Side-chain changes in a nanobody against a bacterial ArsR-type protein

A tyrosine on a β-strand, flanked by a proline-containing loop and two arginines, marks the nanobody's site on the target, a bacterial HTH arsR-type domain-containing protein. All structures and outcomes here are computed predictions, untested by experiment.

Target: MRRIVLEERARILRALGTGSRMQILEILKAGPLEVGALAQQIDISQSAVSQHLKVLKELNLVSDRRRSYFIYYSLNPQEFARLEEMMMAVCRISSERSLRRVRRERLSALRDQLKAELERVQQALSMLKEEEEA

Starting nanobody: QVQLVESGGGLVQPGGSLRLSCAASGSSFIPNNMGWYRQAPGEQRESVASMTRVGIPAYADSVKGRFTISRDNAKNTVALQMNSLKPEDTAVYYCHALTSLGGDLYDYWGQGTQVTVSS

Predicted starting complex, target first:
């Protein structure tokens, strides 16, 4: 793995490690928006949104276009395809046998969690029924 | 070409209500976003409320709880129910639509409708 590639991946991941920037990207999946409309959806100031968009634009994850009265920001789909491939490479780990084991363990944990939730709901319903009969 | 036609503005007393309506004609595409902006004299145009194609609303803090946006994608219409109106809400209200088509971005604006809240 070339050092330049690893350093670029680290830079992108550090920039994405901010909840507000991830929220901006998520919102822009539904279509382009200007700064004021973005700020309304994520409940931070317009100046904060503009700073996040500057970082995202420097990473080429968003692009801007001026129309009429506003600058609209949209996702860059080619760079998102590259980001998806980068994330798959970062997450790629050992053999299929190892991946099957991890998947089995996760499914078992989820099953146990759902069983516990079901029991809690059934107990709550039983307690409500006892209160009504009392 | 796409034309946005607003209706429903007017003069009301503080605490009153108005319903703004807007229809997009000449478009066979469902806009990515439709909504309302407003502009008071000497001020910049600002977003009031918007709704995505899938029905997710957004509101300016100053209108949350008082204004309700609704959208009908089949008719390409958007409406704004404005309750508990305040003098600060006085402005020209513009219908807005934003469409991404063929890798390009198109915004459309109505001519505006005056809303005046005055005793």
């Amino acid at each position: 793995m070339r050092r330049i590639v690893l350093e670029e991946r680290a830079r992108i991941l550090r920039a994405l490690g901010t909840g507000s920037r991830m929220q901006i990207l998520e919102i822009l999946k539904a279509g382009p928006l200007e700064v004021g409309a973005l700020a309304q959806q994520i409940d931070i100031s317009q100046s904060a949104v503009s700073q996040h968009l500057k970082v995202l634009k420097e990473l080429n994850l968003v692009s801007d276009r001026r129309r009429s009265y506003f600058i609209y920001y949209s996702l860059n789909p080619q760079e998102f395809a590259r980001l998806e491939e980068m994330m798959m490479a970062v997450c790629r780990i050992s053999s299929e046998r190892s991946l099957r084991r991890v998947r089995r363990e996760r499914l078992s944990a989820l099953r146990d969690q759902l069983k516990a939730e079901l029991e809690r709901v059934q107990q709550a319903l039983s307690m409500l029924k006892e209160e009504e009969e009392a | 070409q796409v034309q946005l036609v607003e209706s429903g503005g007017g003069l009301v007393q503080p605490g009153g209500s108005l319903r703004l309506s807007c229809a997009a004609s000449g478009s066979s595409f469902i806009p990515n976003n439709m909504g309302w902006y407003r502009q008071a004299p000497g001020e910049q145009r600002e977003s009031v409320a918007s709704m995505t194609r899938v029905g997710i609303p957004a509101y300016a803090d100053s209108v949350k709880g008082r204004f309700t946006i609704s959208r009908d994608n089949a008719k390409n219409t958007v409406a704004l129910q404005m309750n508990s109106l305040k003098p600060e809400d006085t402005a020209v209200y513009y219908c807005h639509a934003l469409t991404s088509l063929g890798g390009d971005l198109y915004d459309y604006w109505g001519q505006g409708t005056q809303v005046t809240v005055s005793s």

Numbering is sequential, not by an antibody scheme. Initially, the nanobody's CDR3 covers that tyrosine, target Tyr72, while its framework meets target Glu34, Gln40, Tyr69 and Phe70. Each variant changes the parent sequence, the best nanobody so far.

1. The changes are Asn33 to Gly, Leu105 to Gln and Asp107 to Thr. Asn33 in CDR1 grazes target Leu33. In CDR3, Leu105 rests on target Pro32 and Tyr72, and Asp107 hydrogen-bonds to target Ser68 and Tyr72. According to the structural model, binding decreases sharply. No reliable complex emerges, perhaps because both nonpolar packing and hydrogen bonding suffer.

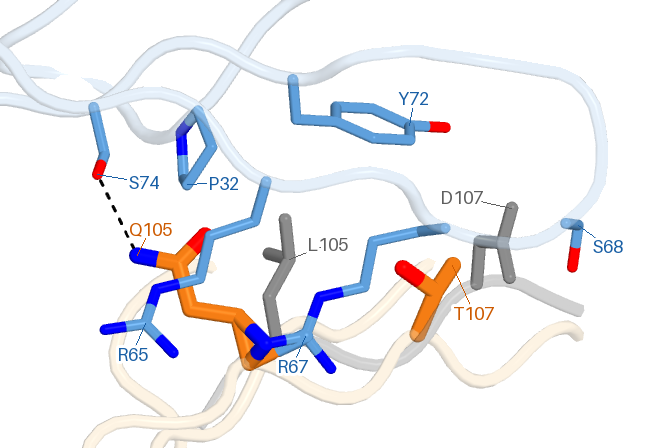
Leu105 to Gln and Asp107 to Thr (old side chains gray, new orange) near target Pro32, Arg67, Ser68 and Tyr72 (blue). These views use one predicted model apiece and draw its polar contacts as dashes; some don't hold up in repeat predictions, and the text doesn't count them.

2. Leu105 to Ile alone reshapes the side chain on target Pro32 and Tyr72. Predicted binding is enhanced, and this variant becomes the parent sequence. Ile105 keeps those contacts and a backbone hydrogen bond to target Arg67, and also reaches target Arg65, while binder Asp104 gains a salt bridge to Arg67. Branching nearer the backbone may fit this strand surface better.

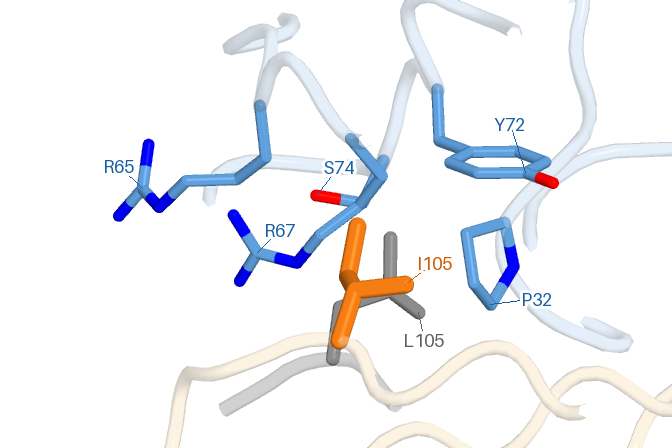
Leu105 to Ile, superimposed, with target Pro32, Arg65, Arg67 and Tyr72.

3. Ser28 to Pro changes a CDR1 residue with no lasting target contact. Per the model, recognition probably stays about the same, and the change is not kept. Proline makes no steady contact either, which likely explains the tolerance.

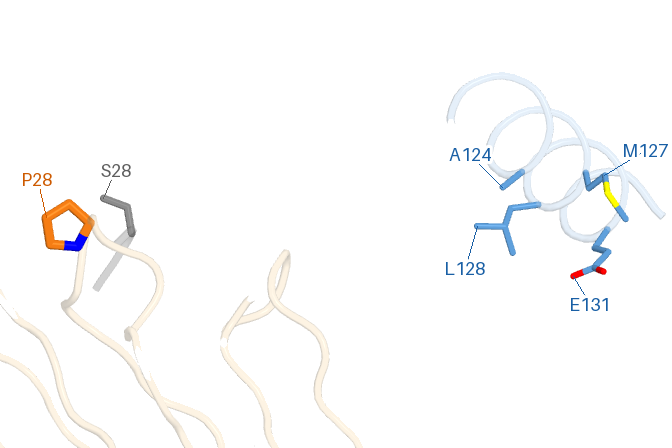
Ser28 to Pro, with target Ala124, Met127, Leu128 and Glu131.

4. Asn33 to Trp accompanies Ser100 to Gln in CDR3. Asn33 only brushes target Leu33, and Ser100 touches target Pro32. Modelled binding moves upward, and both changes are carried forward. Trp33 spreads over target Ile27, Ala30, Gly31 and Leu33 and hydrogen-bonds to the Pro32 backbone, while Gln100 bonds to target Ser74. The broad indole plausibly suits this nonpolar patch, but neither change is tested alone.

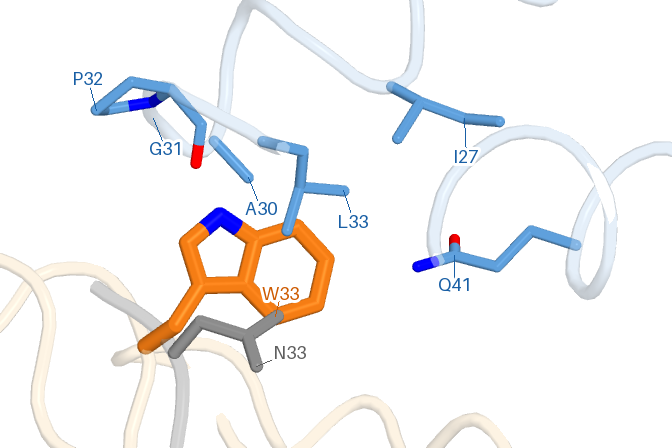
Asn33 to Trp, with target Ile27, Ala30, Gly31, Pro32 and Leu33.

5. Ala58 to Val changes a CDR2 residue against target Gln41, and Ile105 to Leu changes the one on target Pro32, Arg65 and Tyr72. The predicted result is a large affinity loss. Both new residues keep the same partners, so contacts do not explain it, although the direction agrees with the preference for isoleucine in variant 2.

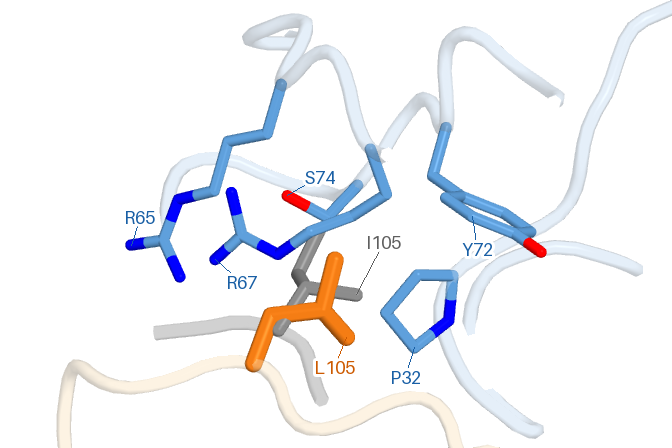
Ile105 to Leu, with target Pro32, Arg65, Arg67 and Tyr72.

6. The changes are Ser50 to Gln, Gln100 to Val and Asp107 to Phe. Ser50 in CDR2 skims target Gln41, Gln100 hydrogen-bonds to target Ser74, and Asp107 to target Ser68 and Tyr72. According to the model, binding decreases. Gln50 reaches the backbone of target Ala37, but Val100 and Phe107 offer only packing, and binder Ile105 loses its backbone bond to target Arg67. The lost hydrogen bonds probably outweigh the additions.

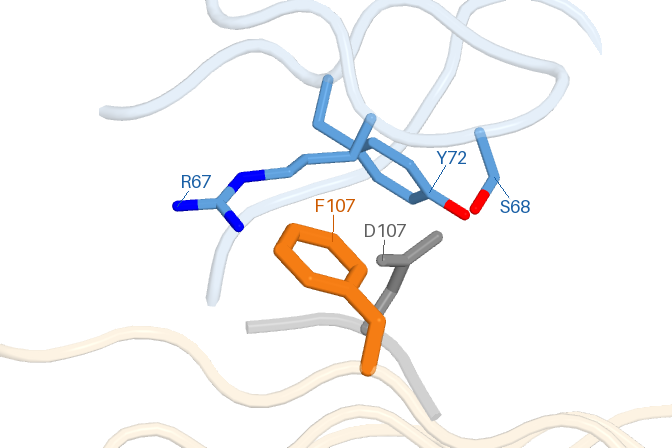
Asp107 to Phe, with target Arg67, Ser68 and Tyr72.

7. This variant combines Trp33 to Val, Tyr59 to His and Ile105 to Glu. Trp33 covers the patch around target Leu33, Tyr59 in CDR2 has no steady partner, and Ile105 lies on target Pro32, Arg65 and Tyr72. Predicted binding is greatly diminished, with no dependable placement. Valine may cover too little, and glutamate may suit the two target rings poorly despite nearby arginines.

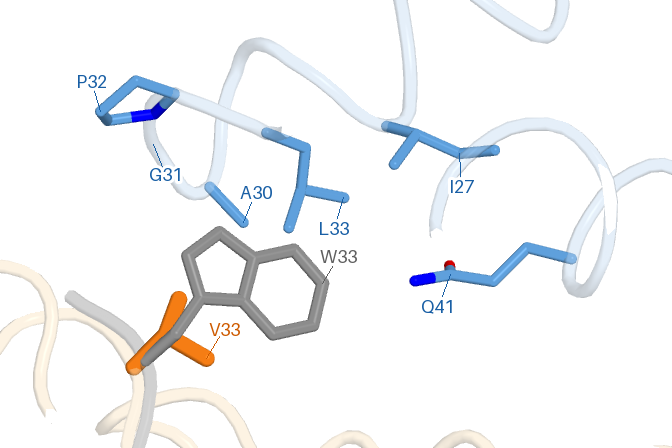
Trp33 to Val, overlaid on the parent complex, with target Ile27, Ala30 and Leu33.

8. Trp33 to Ile is paired with Leu98 to Phe. Trp33 covers the same patch, and Leu98 in CDR3 contacts target Pro32 and Tyr72. Per the model, recognition is probably severely impaired. The nanobody's position becomes uncertain; lost indole contacts, crowding by phenylalanine, or both could be responsible.

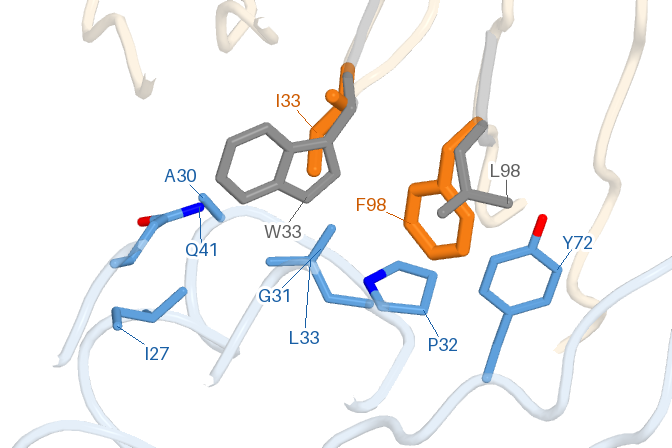
Trp33 to Ile and Leu98 to Phe, overlaid on the parent complex, with target Pro32, Leu33 and Tyr72.

9. Ile56 to Leu changes a CDR2 residue without a steady target partner. Modelled binding moves neither up nor down, and the parent sequence stands. Leucine also stays clear of the target, so its shape probably matters little.

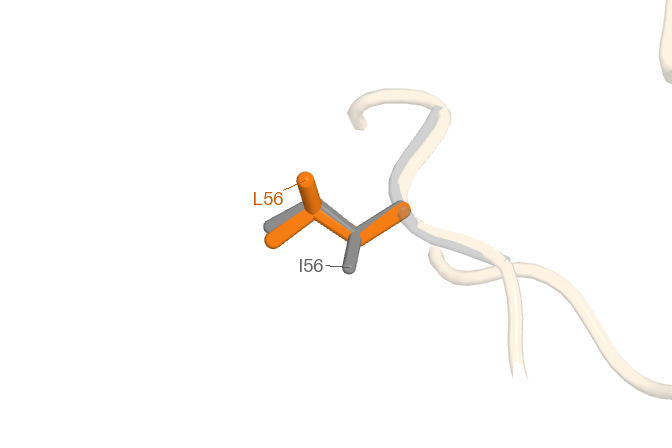
Ile56 to Leu, with no target residue near enough to draw.

10. The changes are Ser50 to Tyr, Ala58 to Pro and Ile105 to Asn. The first two sit by target Gln41, the third on target Pro32, Arg65 and Tyr72. Predicted affinity suffers a large loss, and no convincing complex forms. Asparagine may give up nonpolar packing, though tyrosine's bulk or proline's rigid backbone could also contribute.

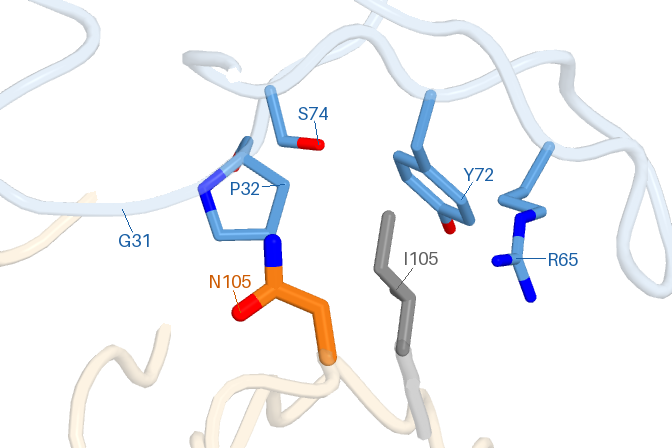
Ile105 to Asn, overlaid on the parent complex, with target Pro32, Arg65 and Tyr72.

11. This variant carries Trp33 to Asn, Thr52 to Asn and Gln100 to Ser. Trp33 and CDR2's Thr52 both touch target Ala30, and Gln100 meets target Pro32 and Ser74. According to the model, binding is essentially unaffected, so the parent sequence stays. Asn33, Asn52 and Ser100 contact target Leu33, Ala30 and Pro32, respectively. A regained hydrogen bond from binder Ser47 to target Gln40, and separation of binder Asp61 from like-charged target Asp43, may offset the lost contacts.

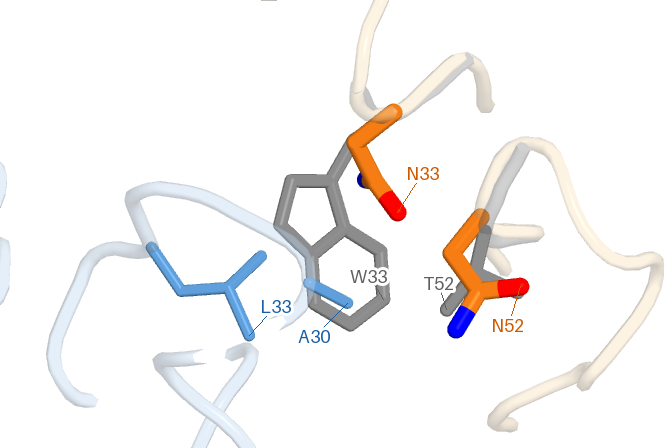
Trp33 to Asn and Thr52 to Asn, superimposed, with target Ala30 and Leu33.

12. The changes are Asn32 to Leu, Trp33 to Thr and Gln100 to Trp. The old residues hydrogen-bond to the target's Ala30 backbone, Pro32 backbone and Ser74, respectively. Predicted binding is greatly diminished, leaving no trustworthy pose. Leucine's side chain cannot hydrogen-bond, and tryptophan may crowd the target loop, but the effects cannot be separated.

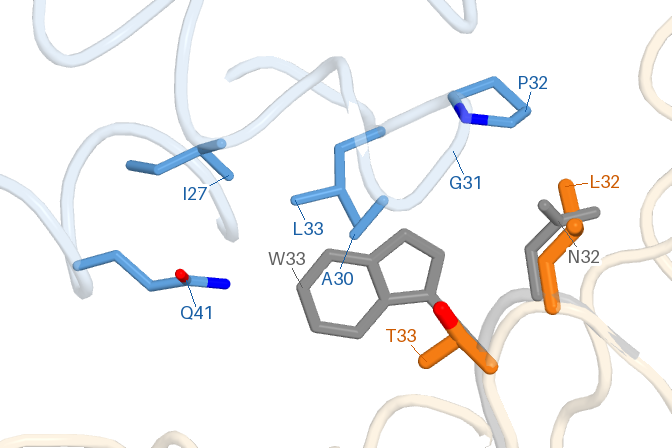
Trp33 to Thr and Asn32 to Leu, overlaid on the parent complex, with target Ala30, Gly31, Pro32 and Leu33.

13. Pro31 to Phe in CDR1 joins Val54 to Asn and Ala58 to Leu in CDR2. Only Ala58 has a steady partner, target Gln41. Per the model, recognition is probably enhanced, and all three enter the parent sequence. Leu58 still touches Gln41, binder Tyr59 gains a backbone hydrogen bond to it, and binder Asp61 no longer sits near target Asp43. Phe31 and Asn54 make no steady contact, so better seating around Gln41 is plausible, although no change is isolated.

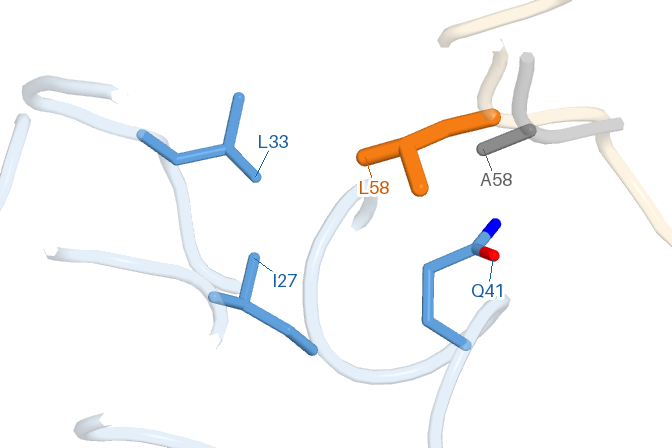
Ala58 to Leu, with target Ile27, Leu33 and Gln41.

14. Leu98 to Trp enlarges the residue on target Pro32 and Tyr72. Modelled binding moves steeply downward. This single change leaves no reliable complex, suggesting that the space is too tight for an aromatic ring, consistent with variant 8.

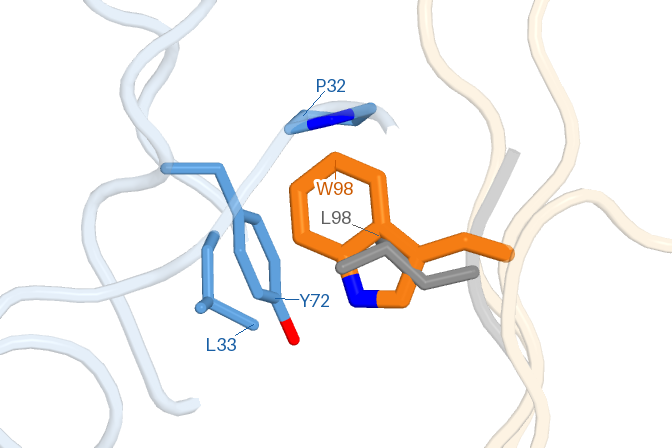
Leu98 to Trp, overlaid on the parent complex, with target Pro32, Leu33 and Tyr72.

15. Leu58 to Ser accompanies Gly103 to Trp in CDR3. Leu58 rests on target Gln41, and Gly103 grazes target Arg65. The prediction is an affinity loss. Trp103 adds a backbone bond to Arg65 and contacts with target Pro77 and Gln78. Ser58 still touches Gln41, but binder Tyr59 loses its bond there, which may cost more than the new contacts supply.

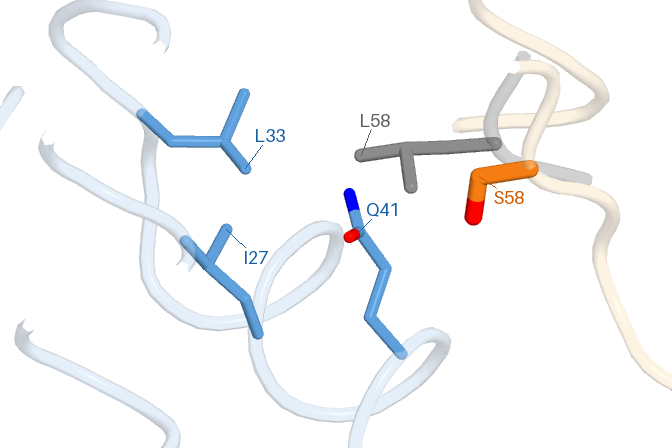
Leu58 to Ser, with target Ile27, Leu33 and Gln41.

16. Thr99 to Leu and Gln100 to Glu change CDR3 residues that touch target Pro32, the threonine only lightly. According to the model, binding is about unchanged, and neither is kept. Leu99 has no steady contact, while Glu100 stays on Pro32, probably because it shares glutamine's shape.

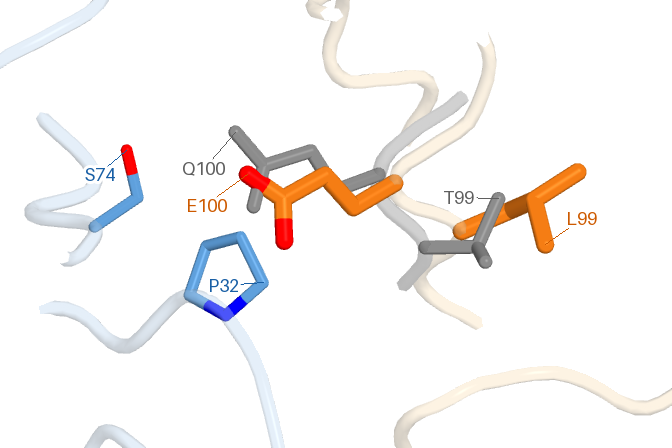
Thr99 to Leu and Gln100 to Glu, with target Pro32 and Ser74.

The best design is variant 13, predicted to bind far better than the starting nanobody, with moderate confidence in its interface. It carries Pro31 to Phe, Asn33 to Trp, Val54 to Asn, Ala58 to Leu, Ser100 to Gln and Leu105 to Ile.

Final nanobody: QVQLVESGGGLVQPGGSLRLSCAASGSSFIFNWMGWYRQAPGEQRESVASMTRNGIPLYADSVKGRFTISRDNAKNTVALQMNSLKPEDTAVYYCHALTQLGGDIYDYWGQGTQVTVSS

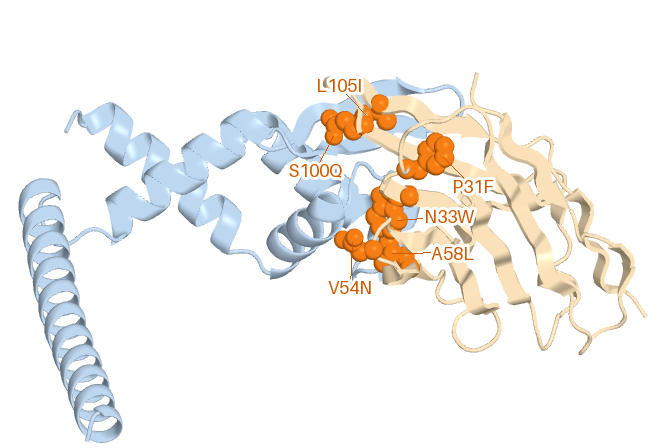
The final complex, with the target pale blue, the nanobody pale orange and side chains differing from the start as orange spheres.

The predictions favor medium-sized aliphatic side chains over target Pro32 and Tyr72: leucine at binder position 98 and isoleucine at 105, both supported by single changes. Around them, binder His96 and Asp107 hydrogen-bond to Tyr72, and binder Asp104 pairs with target Arg65 and Arg67. Framework Tyr37, Arg45 and Trp109, never varied, cover target Glu34, Tyr69 and Phe70.

Along target Ala30 to Leu33, the favored design uses Asn32 and Trp33, whose side chains can hydrogen-bond to backbone, although asparagine also serves at 33 in one combination. At target Gln41, it uses Leu58 and the Tyr59 backbone. Binder positions 28, 56 and 99 tolerate the changes tried.

The predictions disfavor aromatic bulk at binder position 98. With less certainty, since these changes come in groups, they also disfavor polar residues at 105, replacing Asp107, and glycine or β-branched residues at 33.